A tyrosine on a helix, with a phenylalanine one turn away and acidic residues nearby, marks this site on the DNA-entry nuclease from Bacillales. The binder is a nanobody, numbered sequentially along its chain, as is the target. Every structure here is computed, and every gain or loss reflects how a model rates the predicted interface, with nothing measured.

Target sequence: MSLIDGSVKYDDQGRMKYHPKYHTRHGKRFTEDELIYLCKFWEIDNIRDLSLGLGKTEMTLASRITNLKKSGKYEVYKAMELSD

Starting nanobody: QVQLQESGGGLVQAGGSLRLSCAASGNLSFLSSMGWYRQAPGKERELVAGITSNGYTKYADSVKGRFTISRDNAKNTVYLQMNSLKPEDTAVYYCAVGRYPRFGRAGDYDYWGQGTQVTVSS

This is the structural model for those sequences.
């Protein structure tokens, strides 16, 4: 449960649009640890929580997952462990 | 190994305030989450508040608007400011650290403090 600012805008699919308070890593490249986290929990956690945890928009995450699946890297990252 | 040192618990009258602190030893990753759980006698341990390194927070409904979690990434320390305390806030409060920016279940957290007692008298 979280407090979402009333100034947040949503797209036609109900996804949060970019907001600097919430998407603090917008425009930054995914690190390997971020990709591992994203892939491990994509089918487990809801996209809003993944987005807020990573600081990237929901659309960015969905697009990245699509591309990782197309390239065959999704299952590779899903099987990896985070660095110490 | 991460070790957690809690402080700030105690006895306080209803309507009062307390500030809990929890310092983690070692370096925490950017993806880590820190949080506070509480357990009253005869009840299950429940999430009070959690925070990620990039500042995303989550609160239990029962504390929303009264408690504020904050995190100092440079000191690896999480704080819980508890205002407008009620007798039902009486519990042992546990600091926890997980390796992912996830909350909710105790199993998401890899490291736990020993707990600090908070008692709110009427």
């Amino acid at each position: 449960m979280s407090l979402i600012d009333g100034s947040v805008k949503y797209d036609d699919q109900g996804r949060m649009k970019y907001h600097p308070k919430y998407h603090t890593r917008h425009g930054k490249r995914f690190t390997e640890d971020e990709l591992i986290y994203l892939c491990k929990f994509w089918e487990i956690d809801n996209i809003r929580d993944l987005s807020l945890g990573l600081g990237k928009t929901e659309m960015t995450l969905a697009s990245r997952i699509t591309n990782l699946k197309k390239s065959g890297k999704y299952e590779v990252y899903k099987a990896m462990e985070l660095s110490d | 190994q991460v070790q957690l040192q809690e402080s700030g618990g105690g006895l306080v009258q209803a309507g009062g305030s307390l500030r809990l602190s929890c310092a983690a030893s070692g370096n925490l990753s950017f993806l880590s989450s820190m949080g506070w759980y509480r357990q009253a006698p005869g009840k299950e341990r429940e999430l009070v508040a959690g925070i990620t390194s990039n500042g995303y927070t989550k609160y239990a409904d029962s504390v929303k608007g009264r408690f504020t979690i904050s995190r100092d990434n440079a000191k690896n320390t999480v704080y819980l400011q508890m205002n407008s305390l009620k007798p039902e806030d009486t519990a042992v409060y546990y600091c926890a650290v997980g390796r992912y920016p996830r909350f909710g279940r105790a199993g998401d957290y890899d490291y736990w403090g020993q707990g600090t007692q908070v008692t709110v008298s009427s």

Each variant is compared with the working design, the best so far, which at first is the starting nanobody.

## Y59F/Y100W/P101R

What happens with Y59F in CDR2 and Y100W/P101R in CDR3? The prediction shows a large loss, and the swaps are dropped. In the working design, Y100 rests against target Y37, F41 and L82, while P101 fits against target Y37 and G53 and hydrogen-bonds to Y37 through its backbone. Y59 bonds to target M1 backbone to backbone, which phenylalanine could also do. The variant has no reliable pose, so crowding by the larger CDR3 side chains is only an inference.

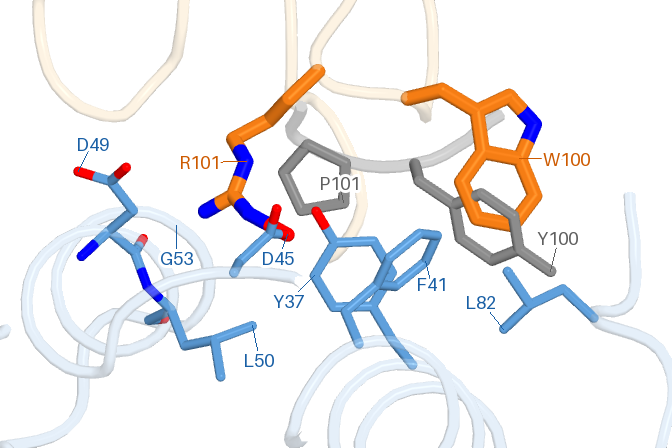
Y100W and P101R near target Y37, F41 and G53, with old side chains gray, new ones orange and target residues blue. Only one of the repeated predictions is pictured each time, with dashes for its possible hydrogen bonds; the discussion ignores those that don't recur across predictions.

## L31W/N54A/R102Y

How does the binder fare with L31W in CDR1, N54A in CDR2 and R102Y in CDR3? It comes out far behind in the prediction, and the model cannot place it confidently. L31 had leaned on target D33, E34 and Y37, and N54 had hydrogen-bonded to the backbone of target L52. R102 had lain against target Y37 and F41 while forming a salt bridge with D45. Tyrosine could supply packing there, but not the charge.

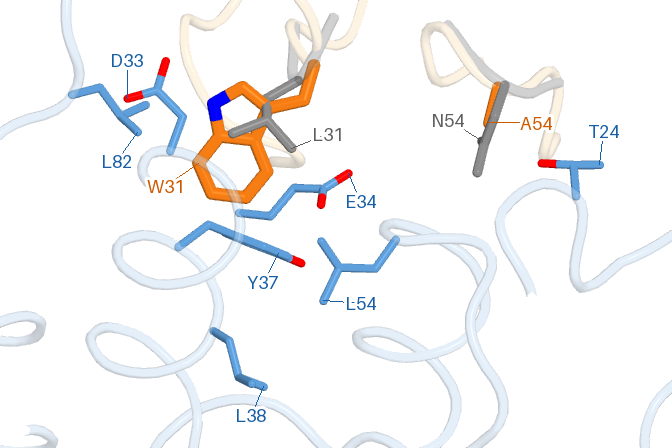
L31W and N54A, laid onto the working design's pose, near target D33, E34, Y37 and L54.

## N54A/Y100F/R102K

What if N54A is joined by Y100F/R102K in CDR3? The result is a large predicted loss, with no dependable pose. Alanine gives up the side chain that bonded to target L52, but the other swaps look mild. Phenylalanine keeps the ring beside target Y37 and F41, and lysine keeps a charge for D45. Still, the tyrosine's hydroxyl and the arginine's flat tip are gone, and either could matter.

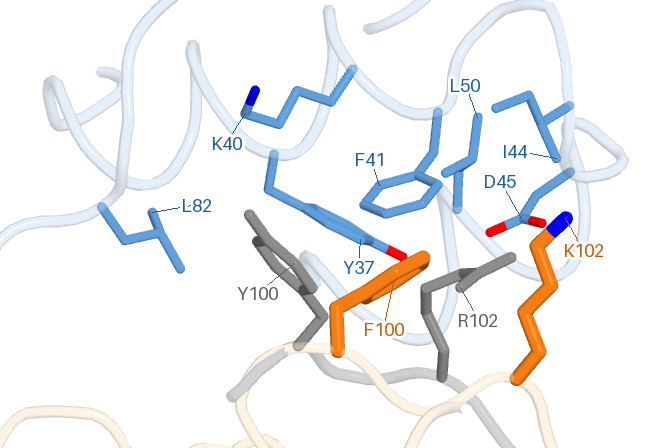
Y100F and R102K, laid onto the working design's pose, near target Y37, F41 and D45.

## K58R/R99N/Y100F

Where does K58R in CDR2, with R99N/Y100F in CDR3, leave the design? It falls far behind in the prediction, its binding mode uncertain. K58 had touched target M1 and paired with D49, a charge pairing that arginine could keep. R99 had only grazed target E81 and L82. Y100F has now appeared twice in losing variants, which casts suspicion on it without proving it responsible.

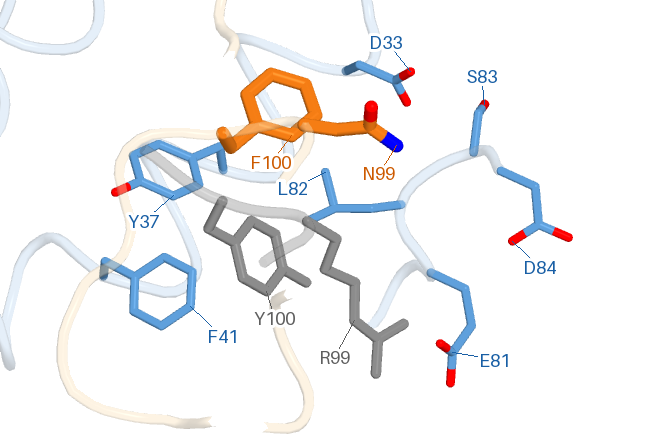
Y100F and R99N near target Y37, F41, E81 and L82.

## Y56I/R99V/Y100I

What do the branched side chains of Y56I in CDR2 and R99V/Y100I in CDR3 bring? They bring a large predicted loss, and no convincing complex. Y56 had contacted target S2 and L52 and hydrogen-bonded to D49. Isoleucine cannot make that bond, nor offer a flat face to target Y37 and F41 at position 100. Valine at 99 also removes a positive charge near target E81.

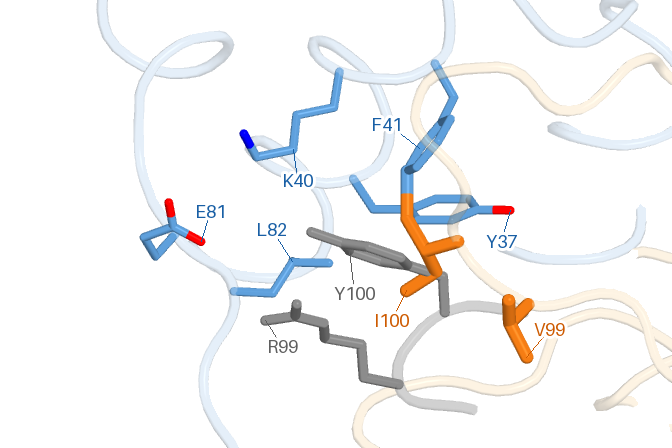
Y100I and R99V near target Y37, F41, E81 and L82.

## F30S/Y56I/T57A

How does Y56I do alongside F30S in CDR1 and T57A in CDR2? This variant comes out ahead in the prediction and becomes the working design. I56 gives up the bond to target D49 and nestles against Y22 and L52, a plausible home for a nonpolar side chain. S30 lacks the phenylalanine's contact with target R25, and A57 skims target S2 as threonine did. No single swap can take the credit, but the previous loss now seems more likely to stem from CDR3.

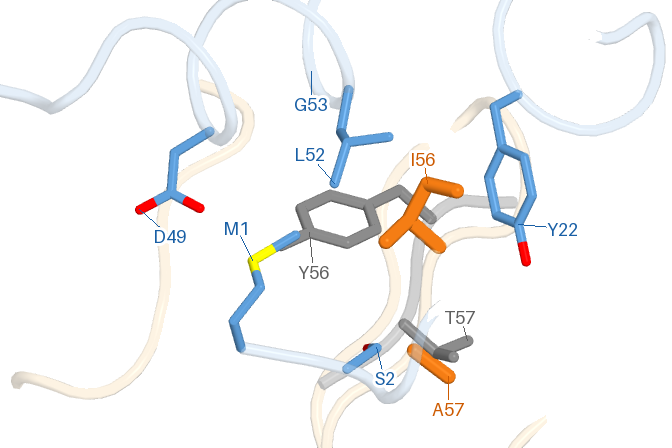
Y56I and T57A near target S2, Y22, D49 and L52.

## L31V/I56L/P101L

What comes of exchanging nonpolar residues through L31V/I56L/P101L, one in each CDR? A large predicted loss follows. V31 keeps target D33, E34 and Y37 and adds L82, while L101 keeps Y37 and G53 and adds target L54. Other contacts appear too, but L56 no longer reaches target Y22, and R102 comes away from target Y37. The added contacts are no guide here, and losing proline's rigidity may be part of the cost.

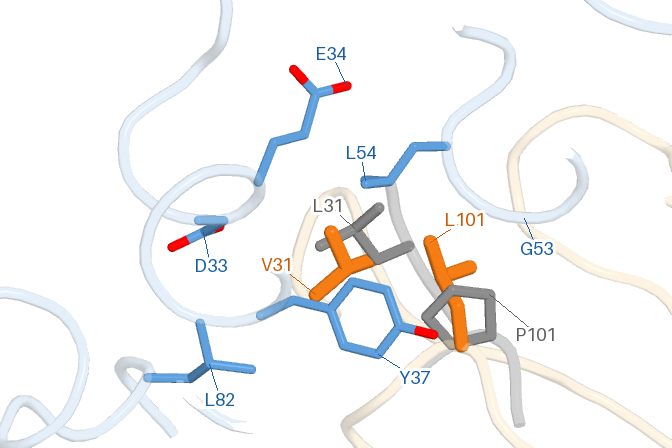
L31V and P101L near target D33, E34, Y37, G53 and L54.

## I56G/Y100G/P101E

What is the effect of I56G in CDR2 with Y100G/P101E in CDR3? The variant lands far behind in the prediction, with no trustworthy placement. The glycines remove the side chains that met target Y22 and L52 from position 56, and Y37, F41 and L82 from position 100. Glutamate puts a charge where proline lay against target Y37 and G53. A looser CDR3 with less nonpolar surface is a likely explanation.

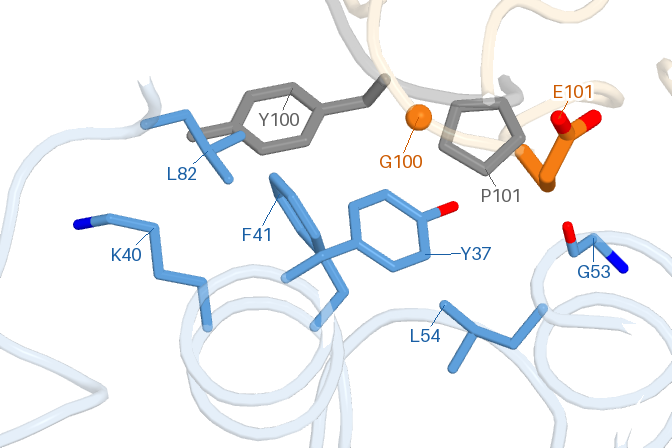
P101E and Y100G near target Y37, F41, G53 and L82.

## S30F/I56Y/G107D

What if S30F/I56Y restores two starting residues and G107D is added in CDR3? There is a plain predicted loss. Y56 regains its hydrogen bond to target D49 and keeps L52, but loses Y22. K58 recovers its salt bridge with D49, which the working design lacks. F30 only brushes target R25 and E34, and position 107 makes no lasting contact either way. The result suggests that the earlier gain owed something to S30 or I56, though D107 clouds the comparison.

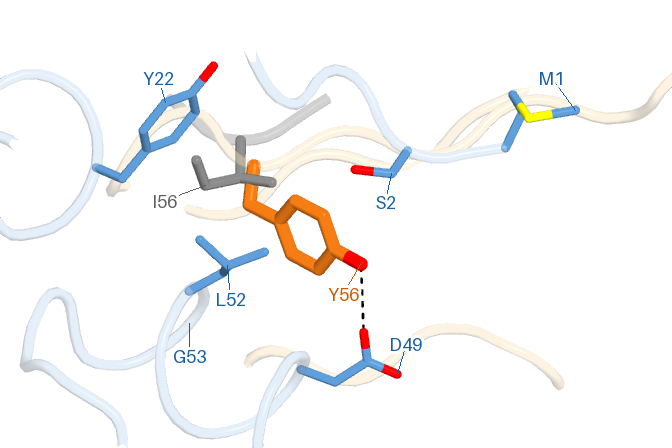
I56Y near target Y22, D49 and L52.

## S32Y/N54G/D108E

How does the prediction respond to S32Y in CDR1, N54G in CDR2 and D108E in CDR3? It shows a large loss. Positions 32 and 108 have no stable target contact before or after. G54 loses the hydrogen bond to the backbone of target L52 and only grazes T24, and the returning K58 salt bridge with target D49 does not compensate. Position 54 may need a substantial side chain, although the other swaps could act through loop shape.

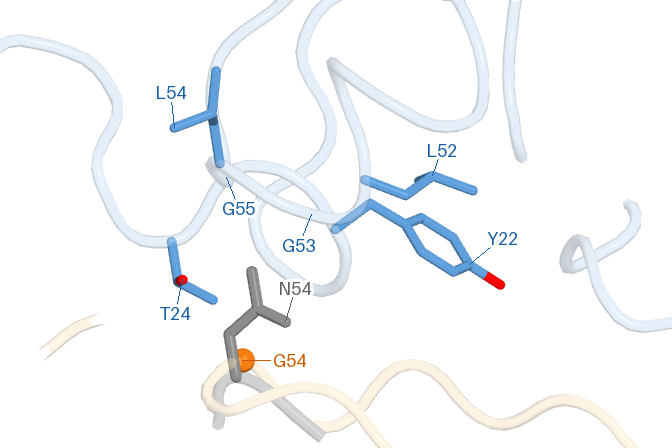
N54G near target T24, L52 and G53.

## L31F/I56L/R99G

What follows from L31F/I56L/R99G, spread across the three CDRs? The design drops far behind in the prediction, and the model settles on no clear pose. Phenylalanine brings a rigid ring to leucine's place beside target D33, E34 and Y37. Leucine at 56 changes the branching next to target Y22 and L52. Glycine removes the side chain with which R99 now rests on target L82. Any of these could spoil the fit.

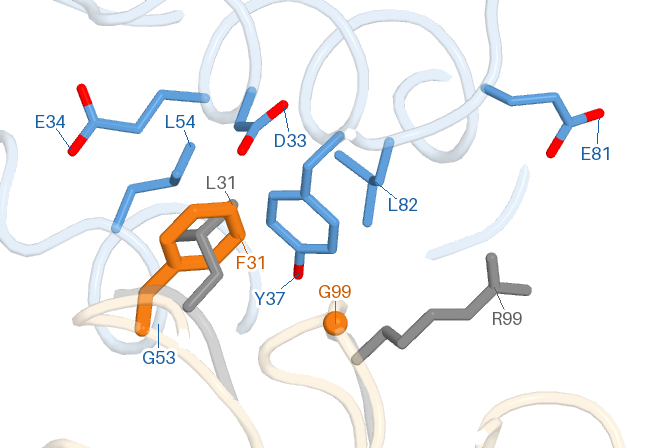
L31F and R99G near target D33, E34, Y37 and L82.

## N54L/F103I/G107E

What about N54L in CDR2 with F103I/G107E in CDR3? This is a predicted gain, and all three swaps enter the working design. The binder's new L54 trades the hydrogen bond to target L52 for nonpolar contact with the target's own L54, and K58 again pairs with target D49. That hydrogen bond is therefore dispensable in this setting. Positions 103 and 107 hold no steady contact before or after, so leucine is the most visible explanation, though it is never tested alone.

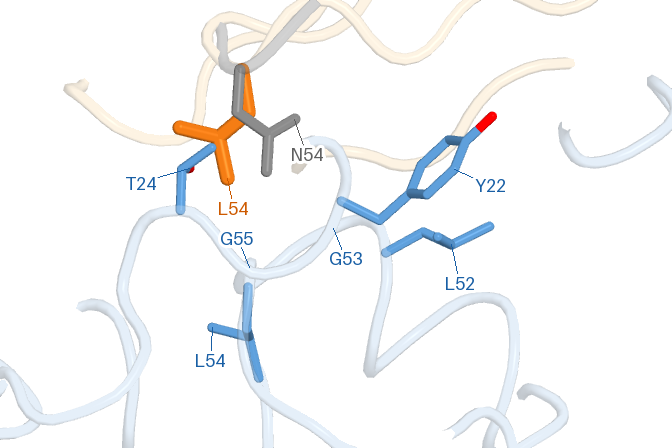
N54L near target L52, G53 and L54.

## L31S/P101L/R102L

Where do L31S in CDR1 and P101L/R102L in CDR3 lead? They give a large predicted loss and a pose too uncertain to interpret. Serine offers less surface than leucine did to target D33 and E34. Leucine at 101 removes the proline ring beside target Y37 and G53. At 102 it might still touch target Y37 and F41, but it cannot form the salt bridge with D45.

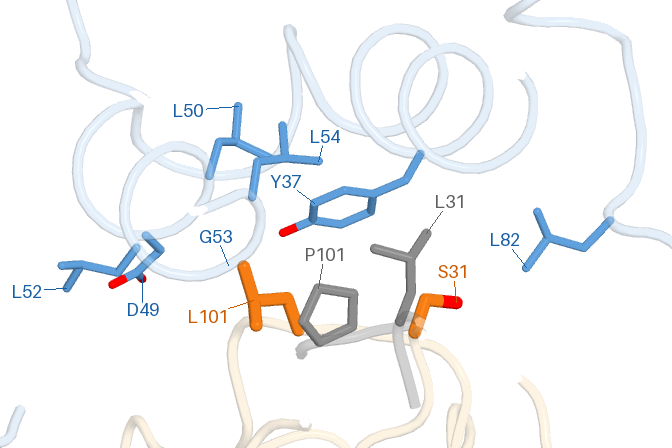
L31S and P101L, laid onto the working design's pose, near target Y37, G53 and L54.

## L54V/Y59E/P101K

How do L54V/Y59E in CDR2 and P101K in CDR3 compare? The variant trails far behind in the prediction, without a credible docking. Valine has less reach toward target L54. Y59 had only a faint contact with target S2, and glutamate adds a charge there. Lysine, like the arginine and glutamate tried earlier, is long, flexible and charged where compact proline met target Y37 and G53, which may be a poor match.

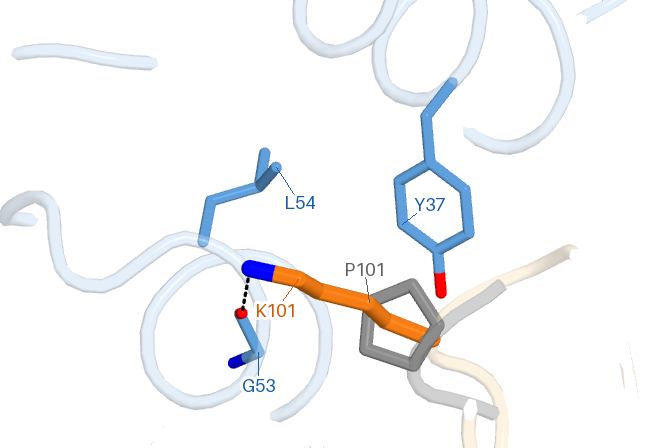
P101K near target Y37, G53 and L54.

## K58L/Y100R/P101T

What happens with K58L in CDR2 and Y100R/P101T in CDR3? The outcome is a plain predicted loss. The pose shifts: R100 hydrogen-bonds to target Y37, lies against F41 and pairs with D45, while T101 also bonds to Y37 and stays near G53. Meanwhile, R102 leaves target Y37 and F41, and R99 leaves L82. L58 touches target M1 and L3 but cannot pair with D49. The new polar bonds apparently do not repay the packing and charge pairing given up.

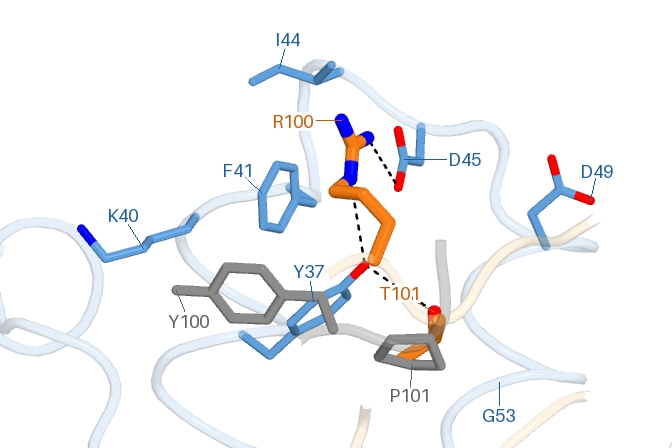
Y100R and P101T near target Y37, F41, D45 and G53.

## L54V/K58N/A106G

What does L54V/K58N in CDR2 do together with A106G in CDR3? The variant comes out far behind in the prediction. V54 meets target R25 in place of target L54. N58 touches target L3 but loses M1 and the salt bridge with D49. Position 106 has no lasting contact in either form, and R99 slips off target L82. Losing both the nonpolar fit and the charge pair in CDR2 plausibly accounts for the drop.

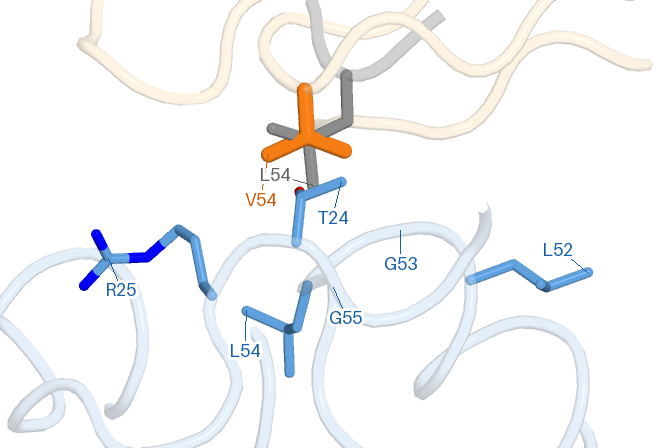
L54V near target R25 and L54.

## The resulting design

The best design carries F30S/N54L/Y56I/T57A/F103I/G107E. It comes out far ahead of the start in the prediction, with a confidently modelled interface.

Final sequence: QVQLQESGGGLVQAGGSLRLSCAASGNLSSLSSMGWYRQAPGKERELVAGITSLGIAKYADSVKGRFTISRDNAKNTVYLQMNSLKPEDTAVYYCAVGRYPRIGRAEDYDYWGQGTQVTVSS

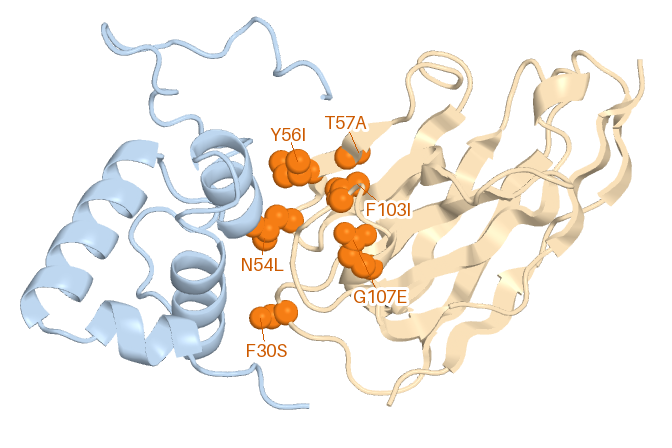
The whole final complex, with the target pale blue, the binder pale orange and side chains that differ from the start as orange spheres.

## What this target wants

The predictions favor an intact CDR3 core around target Y37: tyrosine at 100 against Y37, F41 and L82, proline at 101 against Y37 and G53, and arginine at 102 against Y37 and F41, with its charge on D45. On the flanks, the binder's R99 rests on target L82 and its L31 on target D33 and E34. Every variant altering these positions comes out behind, though always with other swaps present.

In CDR2, the predictions favor leucine at 54 against target L54, isoleucine at 56 against target L52, and lysine at 58 to pair with target D49. A57 adds a backbone hydrogen bond to target S2. Positions 30, 103 and 107 make no steady contact in the best design and appear to tolerate change.

The predictions argue against shortening position 54, removing the charge at 58, replacing the proline at 101, or assuming that a similar side chain will do at 31, 100 or 102. Added contacts and hydrogen bonds are not enough on their own, since several variants gain them and still show a predicted loss.